A minibinder laid along a tyrosine-rich face of a small fungal protein

The binder in this story covers a strand-rich face of its target, a surface crowded with aromatic side chains and dotted with charges of both signs. The target is a small secreted protein from Hypocreales, an order of fungi, and the sequence shown may be one domain of it. The binder is a minibinder of 64 residues. Nothing here was measured: the structures are predicted, and each change was judged from the modelled complex and how its interface scored. Whether any of these designs really binds is unknown.

Target sequence: MQFSTLPLLAALTASVASASQMQINYYSDVCSSYEGQVDVTWATNIYNGKDNCYNYHFGNYANIANCNTGDGCRCNFYNSDNCQNYSGYTASGTGNCIPVANARSFECWYGSN

Starting design: MKLRKVIFIYPDGRQIVPRVLEDKLDPIYIDGTEPVKFSDDTAIVNGKTYTRYEEDGTIIIYLD

Here is the predicted structure of the unmutated complex.
Amino acid sequence: MQFSTLPLLAALTASVASASQMQINYYSDVCSSYEGQVDVTWATNIYNGKDNCYNYHFGNYANIANCNTGDGCRCNFYNSDNCQNYSGYTASGTGNCIPVANARSFECWYGSN
Amino acid sequence: MKLRKVIFIYPDGRQIVPRVLEDKLDPIYIDGTEPVKFSDDTAIVNGKTYTRYEEDGTIIIYLD
């Protein structure tokens, strides 16, 4: 029960590790000067993404560095909070580098599920 | 350089979990246009002061 009686930590590890994990890396330069990452634990195939929006910003460039569906991960980046003012940039798969210096939020989904 | 893990937890249970270089904690932005300001005991998120909890080197912030 002790590992179960720490529900905050147990819920974190149990919910995230098994199903829908993406990793977005952030960089100061064109995806070459790594500064950090964010784990995307709420990504789903939901169409409108209303509970998927992350009001998180970091760095100047980003890519999806870890996609549990291979090439199926997608993230739209927005220049305002609450996924407003689409920036014109979408990260897709694990390879494309996008500018995010002016982004304020993003939402992610799985394109092929 | 070492990564620092931060967990921002919303009241509905959603989490935002960055891992950043230790000297890049300050340029984290969440829910606004001002960087989060971390101190030993607190984090200021858009002008509001939150308690900085820490467990095994992970910073934990319970947002409201």

On the target, the covered strands carry E35, G36, Q37, V38 and D39, then Y54, N55 and Y56, then R104 and F106. Loops add Y34, W42, C53, H57, F58 and D81, and a helix adds D51. The binder answers mainly with its strand 2, where the backbones of V17, R19 and L21 pair with those of the target's D39, Q37 and E35. R19 also forms a salt bridge with D39. I16 rests on Y54 and Y56, while a binder loop from K24 to T33 reaches E35, N55, Y56, H57, F58, D81 and R104. Mutations are tried on this baseline, and a variant replaces it only when it is predicted to be better.

What happens when R14K and L21K are made together on strand 2? The variant ranks about level with the baseline in the prediction, so the baseline stays. R14 lies against the target's W42; K14 instead hydrogen-bonds to the backbone of D51 and C53 and touches Y54. K21 keeps L21's backbone pairing and contact with E35, and adds a hydrogen bond to the backbone of Y34. Lysine keeps arginine's positive charge, which may be why position 14 tolerates the swap, though the pair was only tested together.

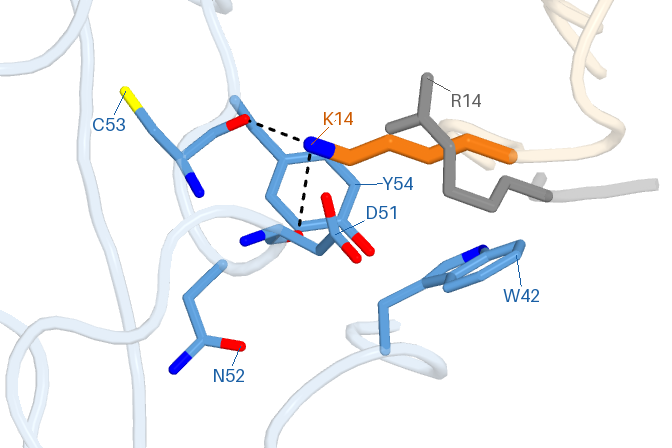
R14K beside the target's W42, D51, N52, C53 and Y54, with the old side chain in gray, the new one in orange and the target's residues in blue. Only one of the repeated predictions is pictured each time, with dashes for its possible hydrogen bonds; only those that persist from model to model count as bonds in the text.

What do P18W, on strand 2, and E55Y, on strand 5, do as a pair? They are predicted to destabilize the complex strongly, and the baseline stays. P18 sits against the target's Y56, while E55 makes only slight contact with L9. The model of the variant is too uncertain to read new contacts from. Tryptophan is much bulkier than proline and may not fit beside Y56, but the pair cannot show which mutation does the harm.

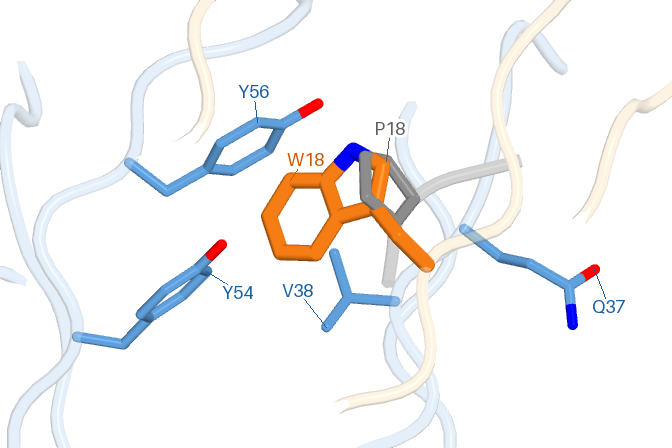
P18W near the target's Q37, V38, Y54 and Y56.

Can I16, in the middle of strand 2, be trimmed by a single carbon, as I16V? The variant comes out far behind in the prediction, and isoleucine stays. Both side chains lie against the target's Y54 and Y56, so the listed contacts alone do not explain the drop. The binder does shift in the model. Valine's smaller side chain may fill the space beside the two tyrosines less well.

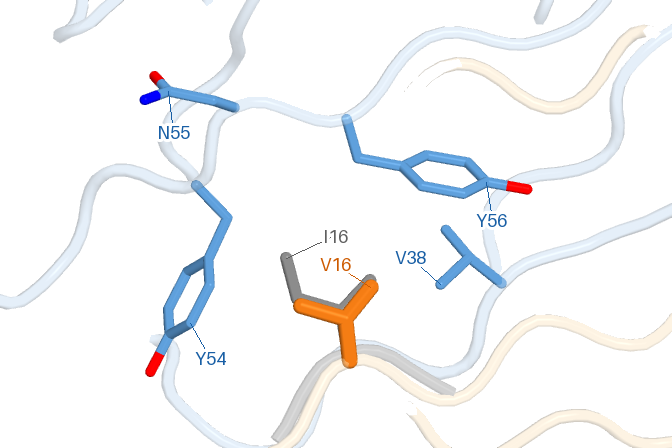
I16V against the target's V38, Y54, N55 and Y56.

Does it matter which greasy residue sits at position 30 in the binder's loop, as in I30L? The modelled interaction is essentially unchanged, so the baseline is kept. I30 only grazes the target's N55, whereas L30 settles against Y56. Elsewhere R14 gains contact with D51, and I16 with W42. The extra contacts bring no predicted gain, and the model does not say why. Leucine and isoleucine are equal in size and similarly greasy, which fits the even result.

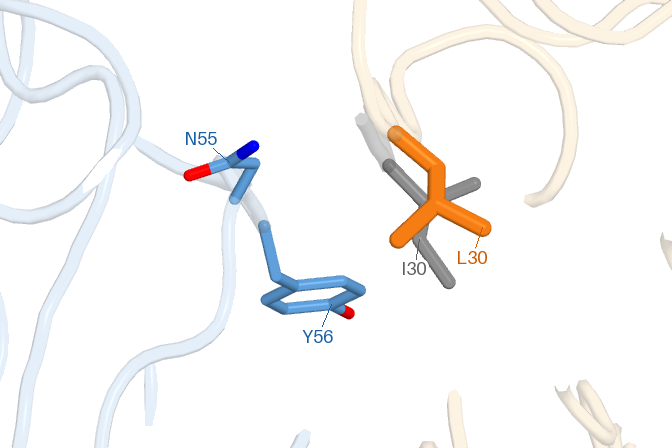
I30L near the target's N55 and Y56.

How does the complex take I7W on strand 1 together with I16H on strand 2? This variant ranks far worse in the prediction and is dropped. In the baseline, I7 lightly meets the target's L12, and I16 covers Y54 and Y56. With both mutations, no trustworthy placement emerges. Histidine is more polar than isoleucine and may suit the greasy spot at position 16 poorly, but I7W could share the blame.

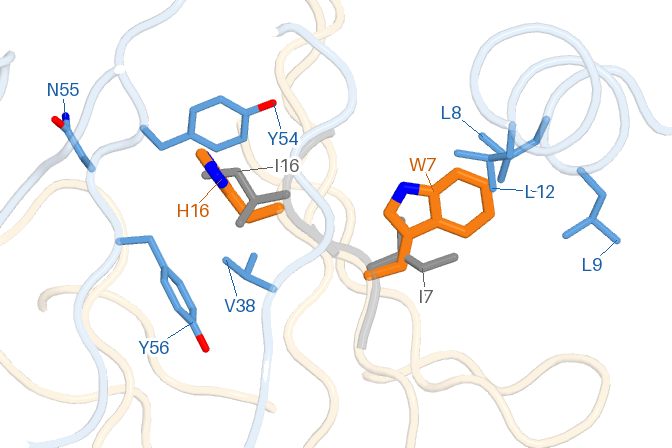
I7W and I16H, laid onto the earlier design's pose, near the target's L8, L9, L12, V38, Y54, N55 and Y56.

Will strand 1 accept L3M near its start? The prediction puts this variant level with the baseline, which remains in place. L3 and M3 both rest on the target's Y34. Around them, G32 gains a backbone hydrogen bond to R104, while I28 loses its contact with Y56. Methionine is greasy and close to leucine in size, a likely reason for the small effect.

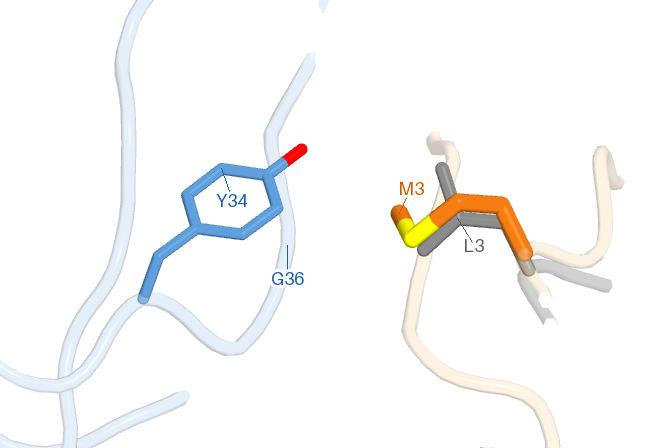
L3M beside the target's Y34 and G36.

And L3I, at that same position? It is predicted to destabilize the complex by a wide margin, and L3 stays. The baseline leucine lies on the target's Y34, but the isoleucine variant gives no interface model firm enough to compare. Isoleucine matches leucine in size and greasiness, so neither property accounts for the fall. The contacts leave this one unexplained.

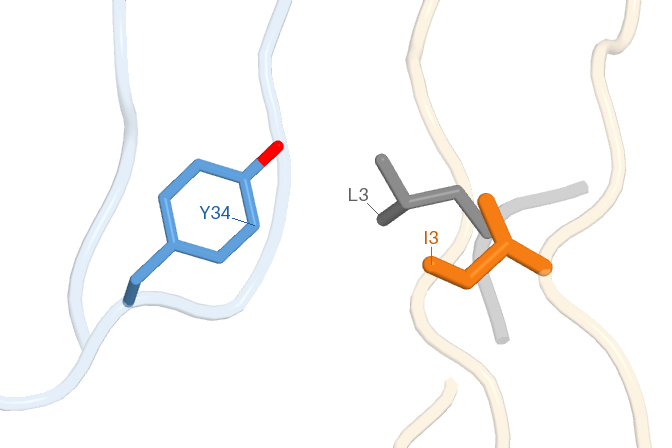
L3I, laid onto the earlier design's pose, near the target's Y34.

What if the loop tyrosine at position 29 becomes an acid, Y29E? This variant ranks better in the prediction, and E29 is carried forward into the new baseline. Y29 pairs its backbone with that of the target's H57 and packs against the same residue. E29 keeps both contacts and adds a salt bridge with R104. That pairing of opposite charges is the likeliest source of the gain. Nearby, R14 picks up contact with D51 and Q15's backbone hydrogen-bonds to Y54, while I28 lets go of Y56.

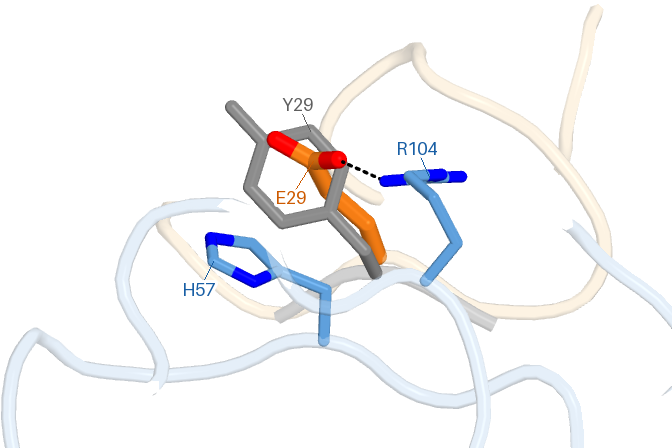
Y29E beside the target's H57 and R104.

On strand 1, can one large aromatic stand in for another, as in Y10W? The swap leaves the predicted ranking about where it was, so Y10 remains. Tyrosine and tryptophan both lie against the target's Y54. The backbone hydrogen bond from Q15 to Y54 disappears, with no clear cost. Since both residues offer a broad aromatic face, the near tie is reasonable.

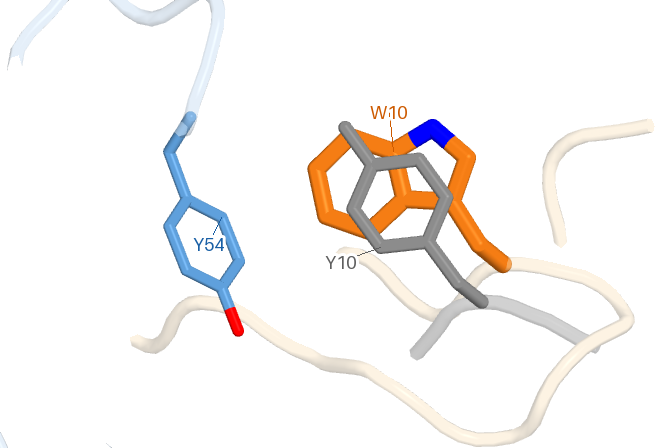
Y10W against the target's Y54.

How do V17A, on strand 2, and E29L, in the loop, fare together on the baseline that now carries E29? They rank far lower in the prediction, and neither is kept. V17 pairs its backbone with that of the target's D39, and E29 holds H57 and R104. The variant's interface cannot be modelled with confidence. Leucine has no charge to offer R104, which may contribute, but the loss cannot be assigned to either mutation.

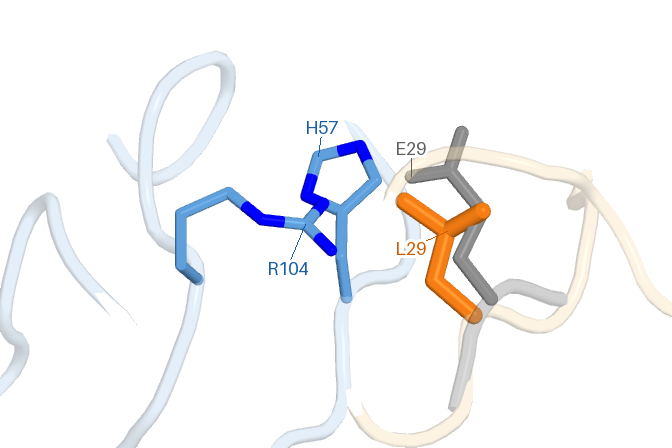
E29L, laid onto the earlier design's pose, near the target's H57 and R104.

Does position 30 put up with a charge, as in I30K? The modelled interaction gets much weaker, and I30 stays. This is a striking fall for a residue that barely meets the target's N55, and with no dependable model of the variant there are no new contacts to explain it. Lysine's charge may be poorly suited to a position where leucine was tolerated.

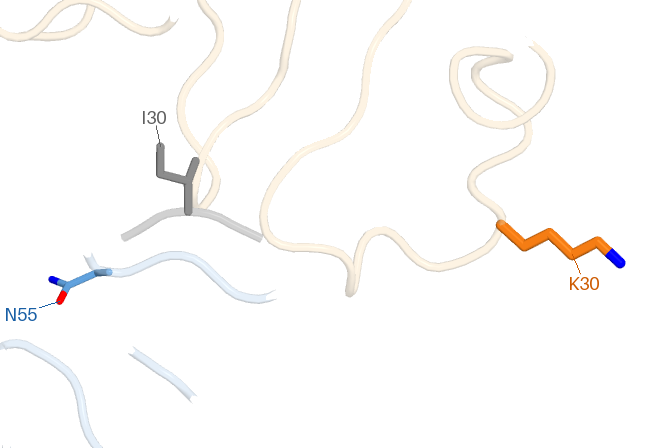
I30K, laid onto the earlier design's pose, near the target's N55.

What becomes of strand 2 when its arginine at position 14 turns aromatic, R14Y? The variant comes out behind in the prediction, and the arginine is retained. In the current baseline, R14 touches the target's D51 and Y54, and its side chain hydrogen-bonds to the backbone of C53. Y14 keeps only the contact with Y54. Tyrosine lacks the positive charge that suits a spot beside the acidic D51, a plausible reason for the loss.

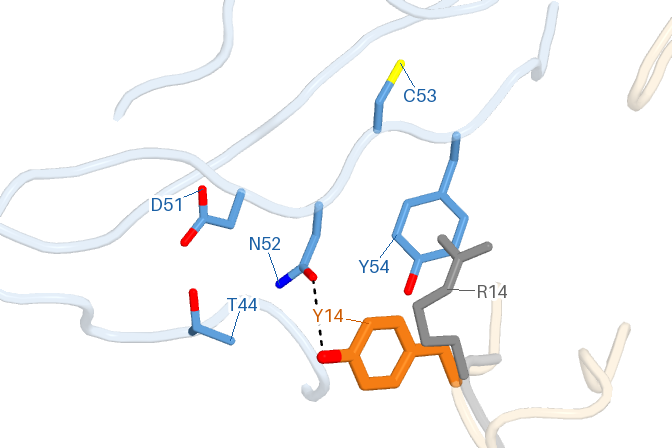
R14Y near the target's T44, D51, N52, C53 and Y54.

Can the loop aspartate at position 31 give way to a smaller polar residue, D31T? The complex is predicted to be less stable, so D31 stays. The aspartate hydrogen-bonds to the target's N55 through both its backbone and its side chain; T31 only brushes N55, D81 and R104. R14 gains a hydrogen bond to the backbone of D51 and I30 a contact with Y56, but the backbone bonds from Q15 to Y54 and from V17 to D39 are lost. The missing hydrogen bonds to N55 probably matter most.

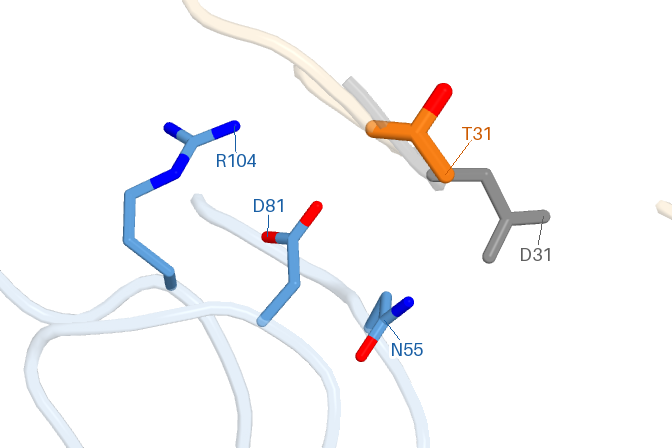
D31T beside the target's N55, D81 and R104.

What do the neighboring loop mutations E29S and I30P do in combination? This variant falls far behind in the prediction, and the baseline holds. E29 provides the salt bridge with the target's R104 as well as its contacts with H57, while I30 has little more than a light touch on N55. No reliable arrangement is predicted for the variant. Serine cannot replace glutamate's charge, which may hurt, but the effect of I30P cannot be separated out.

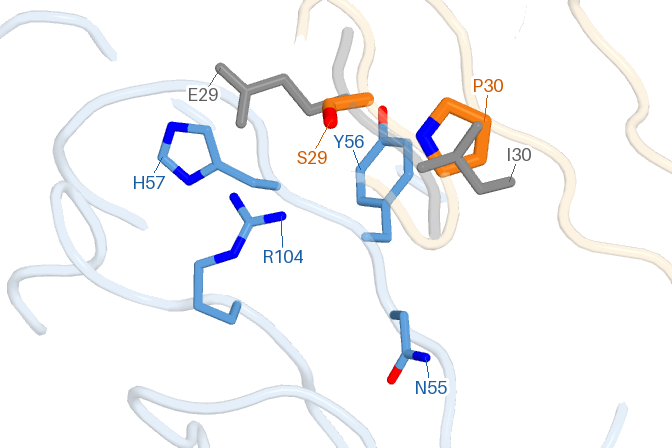
E29S and I30P, laid onto the earlier design's pose, near the target's N55, Y56, H57 and R104.

Could the loop proline at position 27 be replaced by a large aromatic, P27W? The variant is predicted to stabilize the complex, and W27 joins E29 in the baseline. Both P27 and W27 rest on the target's F58. The larger side chain can offer F58 more surface, a reasonable explanation for the gain. It comes even though K24 loses its salt bridge with E35.

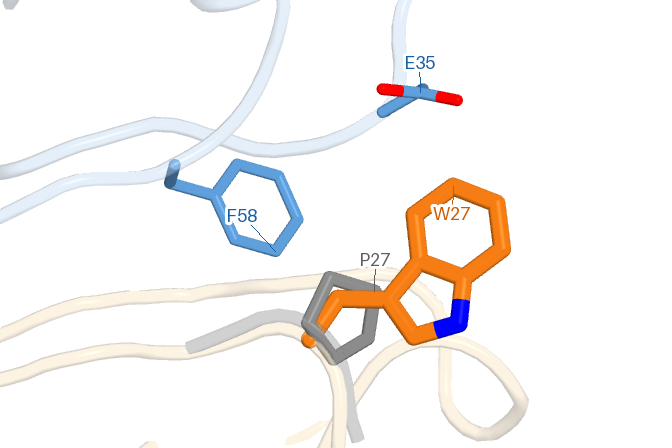
P27W near the target's E35 and F58.

What follows from L3F on strand 1 and T33I in the loop, made together? The prediction ranks this variant far worse, and both mutations are left out. L3 rests on the target's Y34, and T33 only skims R104. The variant's complex is not predicted with any certainty. Phenylalanine's bulk may crowd the spot beside Y34, but T33I was never tested apart from it.

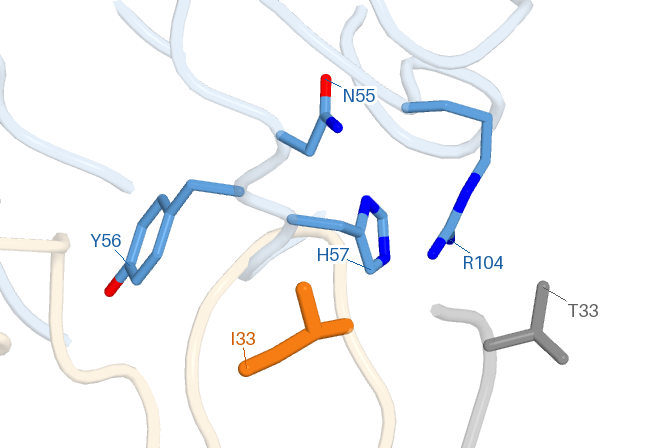
T33I, laid onto the earlier design's pose, near the target's N55, Y56, H57 and R104.

What do P18V, on strand 2, and W27K, in the loop, do as a pair? The variant comes out ahead in the prediction, and both mutations are carried forward. V18 sits on the target's Y56 as P18 did, and K27 stays against F58 as W27 did. K24 recovers its salt bridge with E35, while V20 loses contact with G36. The recovered charge pairing may help, but the gain belongs to the pair and cannot be divided.

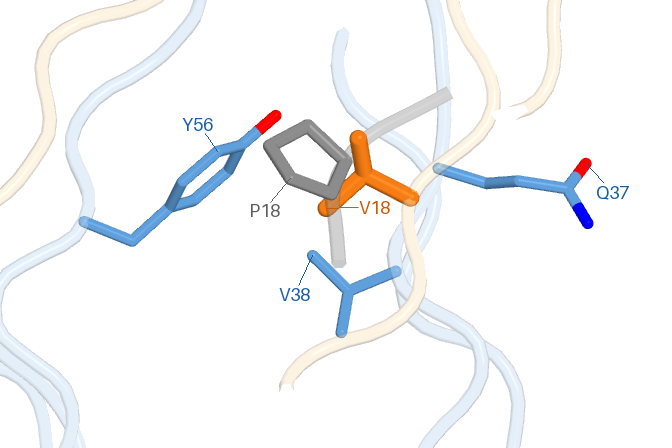
P18V beside the target's Q37, V38 and Y56.

This last baseline is the best design overall. It differs from the start by P18V, P27K and Y29E, and is predicted to be far better, with a confidently modelled interface.

Final design: MKLRKVIFIYPDGRQIVVRVLEDKLDKIEIDGTEPVKFSDDTAIVNGKTYTRYEEDGTIIIYLD

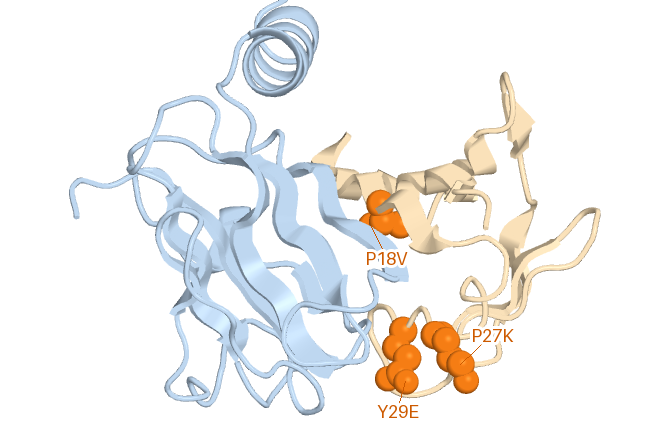
The whole final complex, with the target in pale blue, the binder in pale orange and the side chains that differ from the start as orange spheres.

What does this target want from a binder? The predictions favor a strand that pairs backbone to backbone with E35, Q37 and D39, as the binder's L21, R19 and V17 do. R19 adds a salt bridge with D39, though it was never varied.

Within that strand, position 16 calls for a greasy side chain of full size. In the final model I16 reaches V38, W42, Y54, Y56 and F106, and even the trim to valine costs a great deal. Position 14 favors a positive charge near D51 and the backbone of C53: arginine serves, lysine appears tolerated, and tyrosine does worse. At position 18, beside Y56, valine appears in the best design, while tryptophan appears only in a failed pair, so bulk there is a doubtful choice.

In the loop, an acid at position 29 suits R104, and D31 is worth keeping for its hydrogen bonds to N55. Position 30 accepts leucine or isoleucine but not lysine. Position 27 seems to favor a side chain larger than proline against F58; tryptophan helped alone, while lysine's share of its paired gain is unknown. K24 can pair with E35, although one improvement came without that bridge.

On strand 1, leucine or methionine suits position 3 beside Y34, and isoleucine is best avoided even though the contacts do not say why. Position 10 takes either tyrosine or tryptophan against Y54. Overall, the predictions favor keeping the greasy contacts snug, matching charges to D39, D51 and R104, and being wary of mutations that look mild, since some of the smallest had large predicted costs.